Side-chain replacements in a nanobody against a 14-3-3 protein

The site on this 14-3-3 domain-containing protein from Eumetazoa posed a problem of mixed chemistry. Its largely helical surface set nonpolar and aromatic side chains among charged ones, so a binder had to cover the former without stranding the latter away from water or a partner. All structures and binding effects described here were predicted by computation, and none was measured.

Target sequence: MTALEEKQENGEKKEYIKEYRTKIELELTIICDEVLDLLDEHLIKSDKEDKEEIPMPETEGQIFYLKMKGDYLRYKAEVASNDSDERKGIIKKSEEAYQKAHEKSCDQLSSTHPIRLGLALNFSVFYYEIMNDPKKACELAKKAFDDSIAELDQLKEDSYKDSTLIMQLLRDNLTLWTSDEQGDENEDDNE

Starting nanobody sequence: QVQLVETGGGLVQPGGSLRLSCTASGFTFSEYIMTWYRQAPGKQRELVAVIFNDGGYTNYTDSVRGRFTISRDNTKNMVYLQMNSLKPEDTAVYYCNVPGGSSWGQGTQVTVSS

Numbering was sequential along each chain rather than by an antibody scheme, and every residue numbered above 114 belonged to the target. Initially, the nanobody's CDR1 loop lay against target Tyr160 and Thr164, CDR2 met the region around Phe145 and Arg171, and Pro99 of CDR3 rested on Leu152 and Tyr160. Each candidate was compared with the parent sequence, meaning the best design up to that point.

(1) Replacing threonine 35 with leucine in CDR1 and phenylalanine 52 with aspartate in CDR2 left predicted binding about the same, and the parent sequence was kept. Phe52 had packed against target Phe145, Ile149, Met167, Gln168 and Arg171. In a different pose, Asp52 formed a salt bridge with Arg171, perhaps offsetting the lost packing, while position 35 remained peripheral.

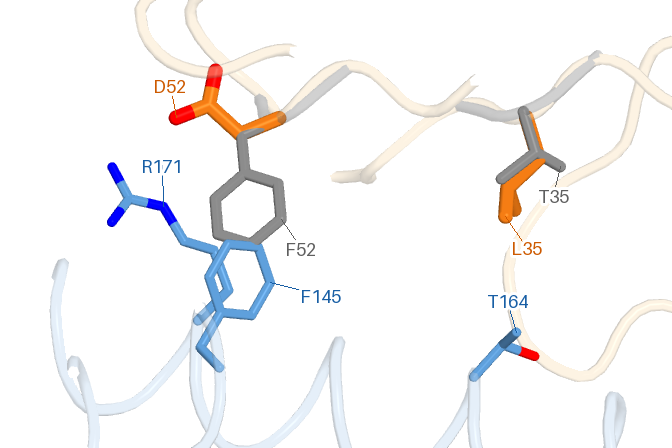
Phenylalanine 52 to aspartate and threonine 35 to leucine near target Phe145, Thr164 and Arg171, with the old binder laid onto the new pose (old side chains gray, new orange, target blue). These views use one predicted model apiece and draw its polar contacts as dashes; a bond that most other predictions lack is treated as absent in the text.

(2) A candidate with phenylalanine 52 to tyrosine, glycine 56 to threonine and tyrosine 57 to isoleucine, all in CDR2, was predicted to bind worse. The pose shifted, Tyr52 retained only Gln168, and Ile57 lacked the former contact with Phe145. The binder's Asp54 also lost its salt bridge to Arg171. New packing by Val50 and Tyr60 apparently did not compensate.

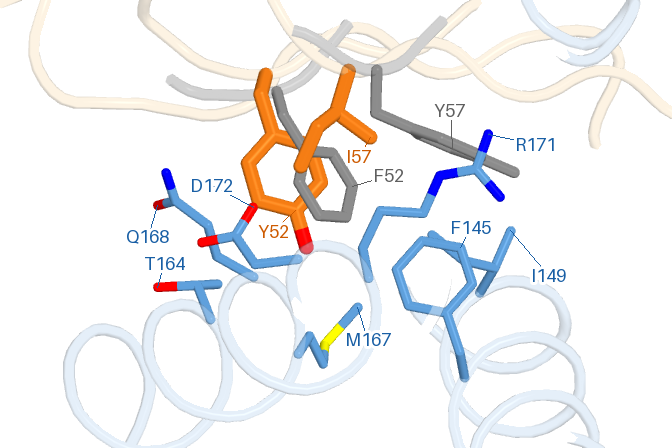
Phenylalanine 52 to tyrosine and tyrosine 57 to isoleucine, with target Phe145, Gln168 and Arg171.

(3) Asparagine 53 to isoleucine (CDR2), combined with glycine 100 to phenylalanine (CDR3), was computed to be unfavorable. Ile53 found no steady partner, and Phe100 lay against target Glu157, a charged neighbor poorly matched to a nonpolar ring. The pose moved, again breaking the bridge between Asp54 and Arg171.

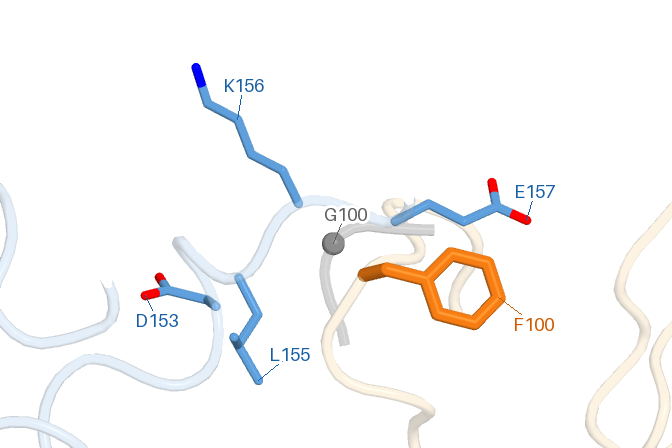
Glycine 100 to phenylalanine beside target Asp153, Leu155, Lys156 and Glu157.

(4) For valine 50 to tyrosine (CDR2) with glycine 100 to histidine, the predicted effect was strongly negative. Val50 had packed on target Leu152, which Gly100 only brushed. Crowding by the larger side chains was plausible, but no reliable pose emerged to show it.

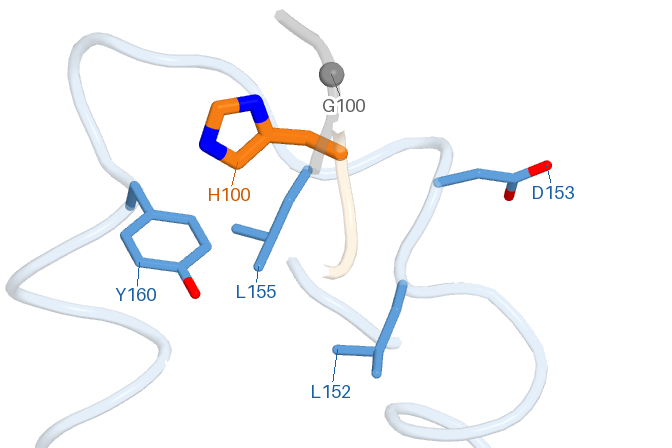
Glycine 100 to histidine, with target Leu152, Asp153, Leu155 and Tyr160.

(5) With phenylalanine 52 changed to glutamine and proline 99 to phenylalanine, the nanobody was predicted to bind much worse. It could not be placed with confidence. Both original residues had covered nonpolar target surface, at Phe145 and Leu152 among other places, and their separate contributions could not be resolved.

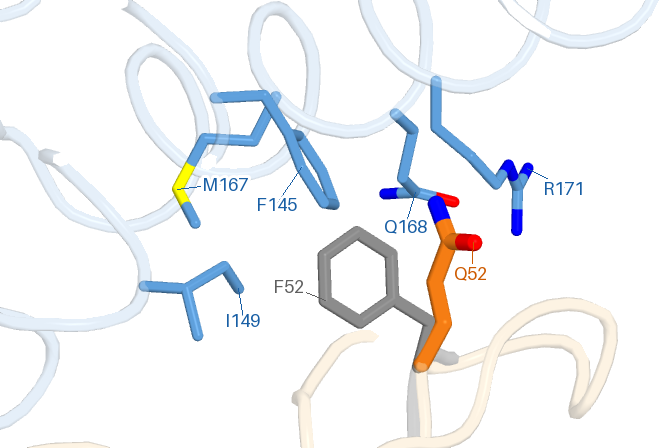
Phenylalanine 52 to glutamine, laid onto the earlier design's pose, with target Phe145, Ile149, Met167 and Arg171.

(6) Tyrosine 32 to glutamine (CDR1) and proline 99 to arginine were together computed to be highly unfavorable. Both original rings had rested on target Tyr160. Flexible polar chains may have covered it less well, although the pose was too uncertain to tell.

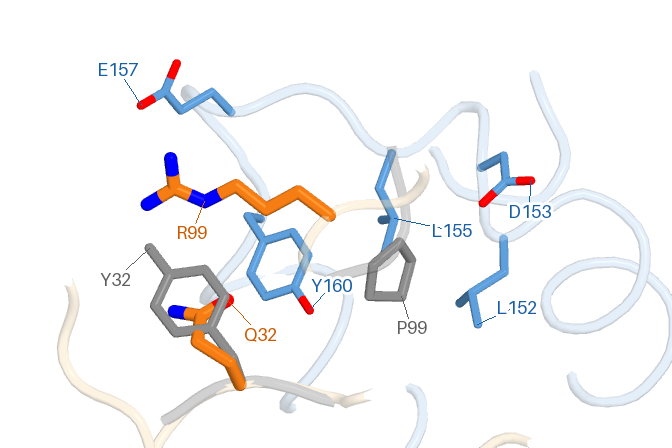
Proline 99 to arginine and tyrosine 32 to glutamine, laid onto the earlier design's pose, near target Leu152 and Tyr160.

(7) The predicted effect of glutamate 31 to leucine (CDR1) with phenylalanine 52 to leucine was negative. Glu31 had formed a salt bridge with target Lys161, whereas Leu31 merely grazed Tyr160. Leu52 kept only Phe145, suggesting that a smaller nonpolar group could not span the patch that the ring had covered.

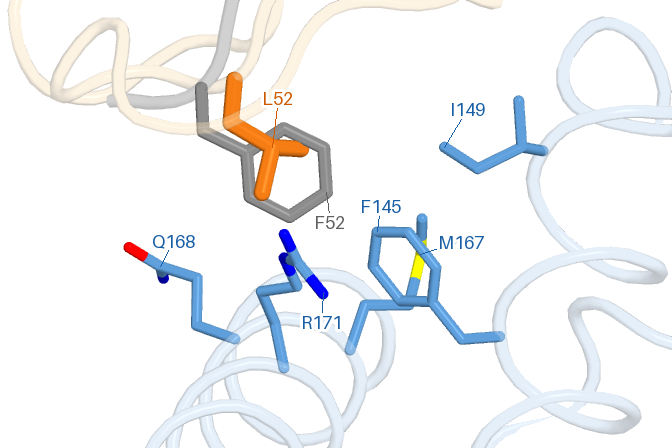
Phenylalanine 52 to leucine, with target Phe145, Ile149, Met167, Gln168 and Arg171.

(8) The candidate carrying tyrosine 32 to alanine, phenylalanine 52 to glutamine and glycine 56 to methionine was predicted to bind worse. Gln52 met Phe145 and hydrogen-bonded to Arg171 but gave up the ring's other contacts, and Met56 added little. Target Tyr160 lost its packing with binder positions 32 and 99 and its backbone hydrogen bond with Ile33, which probably added to the cost.

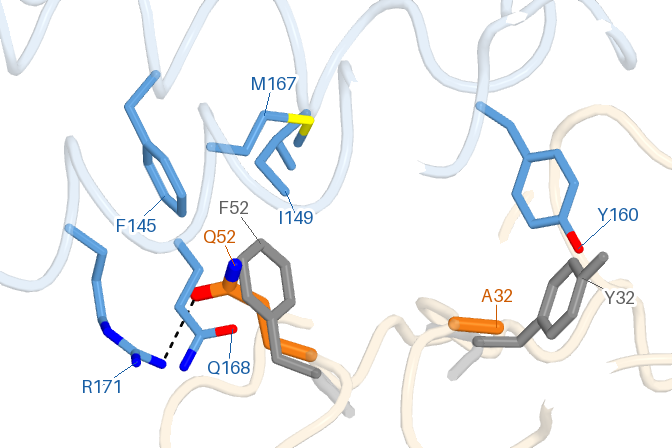
Phenylalanine 52 to glutamine and tyrosine 32 to alanine, with target Phe145, Tyr160 and Arg171.

(9) Tyrosine 57 to leucine with proline 99 to lysine had a large negative predicted effect. Tyr57 had lain against target Phe145 and Arg171, and Pro99 against Leu152 and Tyr160. No dependable pose was obtained, though a charged lysine seemed ill suited to the proline's nonpolar surroundings.

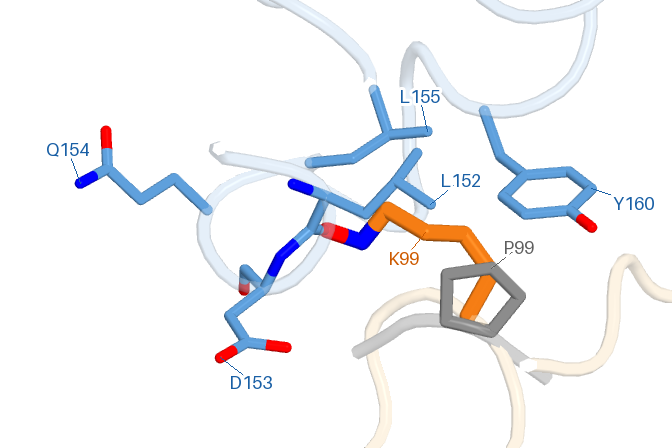
Proline 99 to lysine among target Leu152, Asp153, Leu155 and Tyr160.

(10) Tyrosine 32 to arginine with asparagine 53 to proline was computed to be favorable, and this candidate became the parent sequence. Arg32 preserved the packing on target Tyr160 and added a salt bridge to Glu157, as its long chain and charged tip allowed. Pro53 made no steady contact but may have stiffened CDR2. The gain came even though Pro99 lost touch with Tyr160.

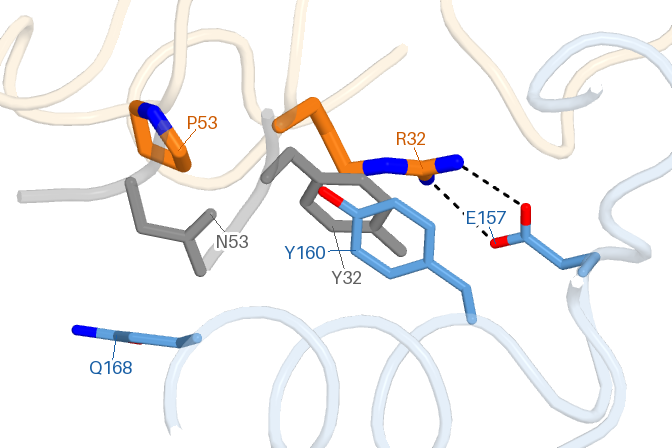
Tyrosine 32 to arginine and asparagine 53 to proline, with target Glu157, Tyr160 and Gln168.

(11) A candidate combining isoleucine 33 to phenylalanine (CDR1), glycine 56 to lysine and serine 102 to glycine (CDR3) was predicted to bind far worse. Phe33 kept the contacts with target Tyr160 and Thr164 and added Leu152 and Met167, while the binder's Phe52 lost Ile149. Positions 56 and 102 had no steady partners. These contacts did not explain so large a decline.

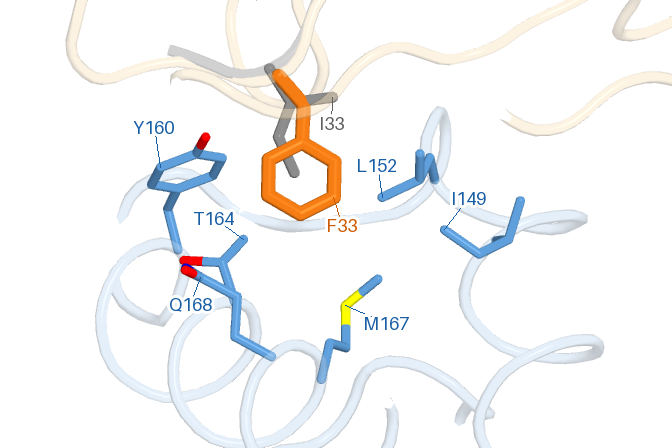
Isoleucine 33 to phenylalanine, with target Leu152, Tyr160, Thr164 and Met167.

(12) Proline 99 to leucine with glycine 100 to alanine was computed to be strongly unfavorable. Yet Leu99 extended the packing from target Leu152 to Leu155 and Tyr160, and Ala100 stayed marginal. The cost may have lain in the shape of CDR3, since proline restricts the backbone and glycine permits turns that other residues resist.

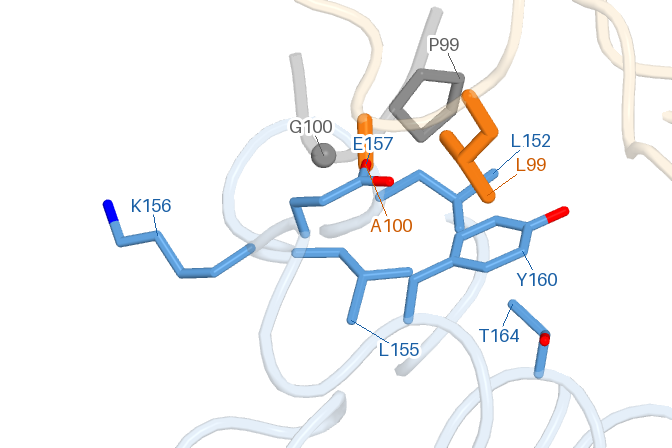
Proline 99 to leucine and glycine 100 to alanine, with target Leu152, Leu155 and Tyr160.

(13) The predicted effect was positive for aspartate 54 to serine, glycine 56 to lysine and serine 102 to glycine, and all were carried forward. Asp54 had by then no steady partner, and Lys56 only skimmed target Asp172 and Asn190. In a shifted pose, binder Ile33 gained Leu152, and Phe52 and Pro53 gained Thr164, although Tyr57 left Phe145. The benefit seemed indirect, perhaps reflecting a less negative CDR2 near an acidic surface.

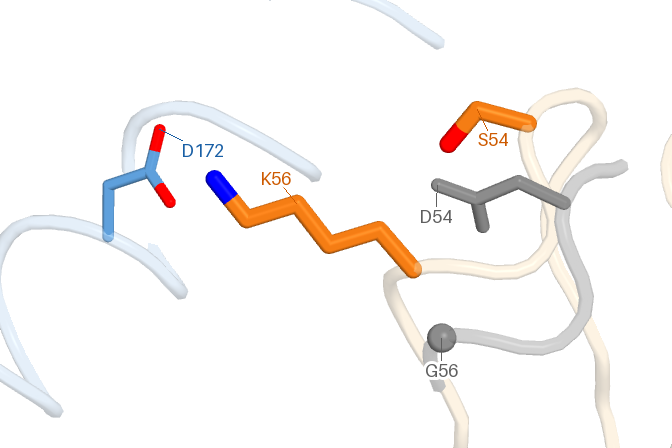
Glycine 56 to lysine and aspartate 54 to serine, with target Asp172.

(14) After arginine 32 to asparagine and isoleucine 33 to tryptophan, the nanobody was predicted to bind much worse. Asn32 lost the salt bridge to target Glu157 and its hold on Tyr160. Trp33 packed widely, from Phe145 to Gln168, but in a different pose and without the backbone hydrogen bond to Tyr160. Broader contact apparently could not replace that anchoring.

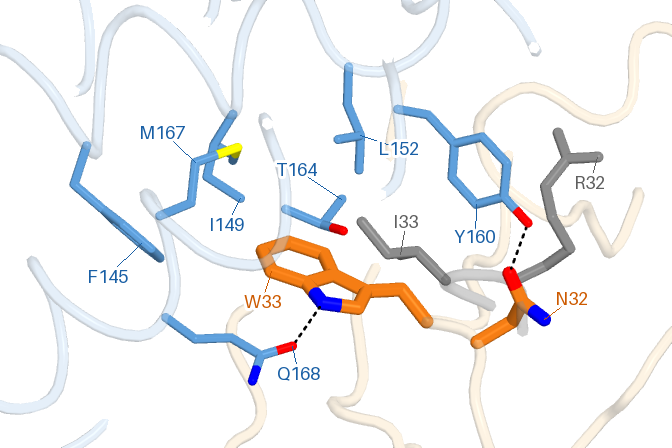
Isoleucine 33 to tryptophan and arginine 32 to asparagine, with target Phe145, Leu152, Tyr160 and Gln168.

(15) Isoleucine 33 to phenylalanine, paired with asparagine 59 to aspartate in CDR2, was predicted to bind better and gave the new parent sequence. Phe33 kept the backbone hydrogen bond and extended its packing to target Leu155, Tyr160 and Met167, while binder Val50 lost Leu152. Asp59 turned a hydrogen bond with Arg171 into a salt bridge, despite the like charge of nearby Asp146. The contrast with candidate 11 suggested that the value of Phe33 depended on the accompanying residues at 54 or 59.

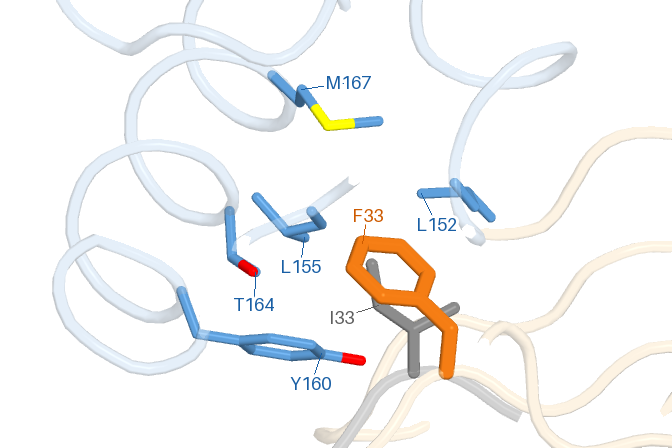
Isoleucine 33 to phenylalanine, with target Leu152, Leu155, Tyr160, Thr164 and Met167.

(16) Phenylalanine 33 to leucine with aspartate 59 to glutamate was computed to be very unfavorable. Glu59 preserved the bridge to target Arg171 without the close approach to Asp146, and binder Glu31 and Val50 regained Lys161 and Leu152, respectively. Leu33, however, held only Tyr160, making its lost packing the likelier cause.

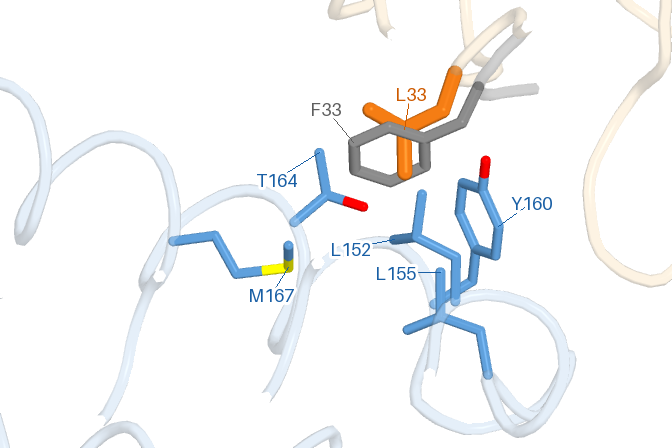
Phenylalanine 33 to leucine, with target Leu152, Leu155, Tyr160, Thr164 and Met167.

(17) Phenylalanine 52 to tryptophan and tyrosine 57 to tryptophan had a strongly negative predicted effect. Phe52 had covered the target's Phe145 patch, and Tyr57 had hydrogen-bonded to Asp172. The larger rings may not have fitted together, but no trustworthy pose was available to confirm this.

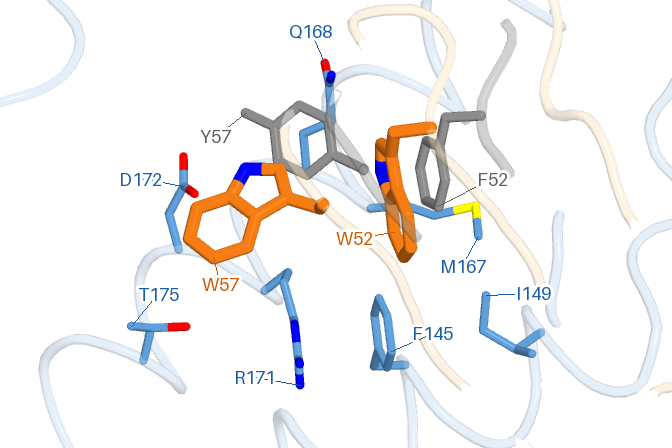
Phenylalanine 52 to tryptophan and tyrosine 57 to tryptophan, with target Phe145, Met167, Arg171 and Asp172.

Candidate 15 was the best design overall, predicted to bind far better than the starting nanobody and with a confidently modelled interface. It carried Arg32, Phe33, Pro53, Ser54, Lys56, Asp59 and Gly102.

Final sequence: QVQLVETGGGLVQPGGSLRLSCTASGFTFSERFMTWYRQAPGKQRELVAVIFPSGKYTDYTDSVRGRFTISRDNTKNMVYLQMNSLKPEDTAVYYCNVPGGGSWGQGTQVTVSS

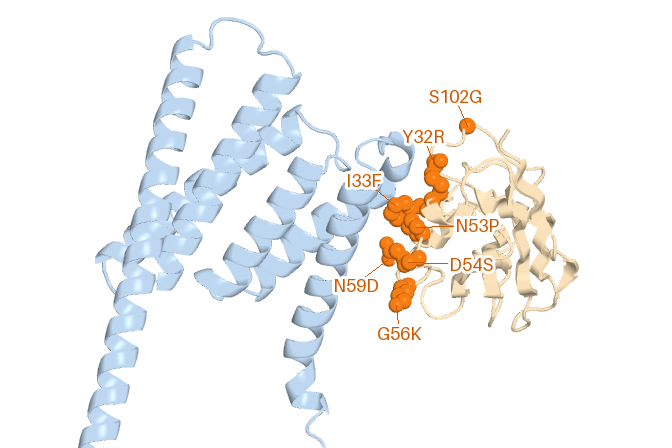
The final complex, with the target pale blue, the binder pale orange and side chains differing from the start as orange spheres.

Taken together, the predictions favored a nonpolar center with matched polar groups at its edge. In the final context, binder Phe33 covered the target surface from Leu152 to Met167 and kept a backbone hydrogen bond to Tyr160, while Phe52 covered Phe145, Ile149, Met167 and Gln168. Arg32 packed on and hydrogen-bonded to Tyr160, although its bridge to Glu157 did not persist. Target Arg171 was met by the carboxylate of Asp59, the backbone of Thr58 and the ring of Tyr57, whose hydroxyl could reach Asp172. Compact Val50 and Pro99 completed the packing on Ile149 and Leu152.

Because replacements were always made in combination, individual preferences remained inferences. The predictions argued against replacing Pro99 or Gly100, placing leucine or tryptophan at 33 or 52, and weakening the hold on target Tyr160. Added contact alone was an unreliable guide, since several candidates with more packing at a replaced position were predicted to bind much worse.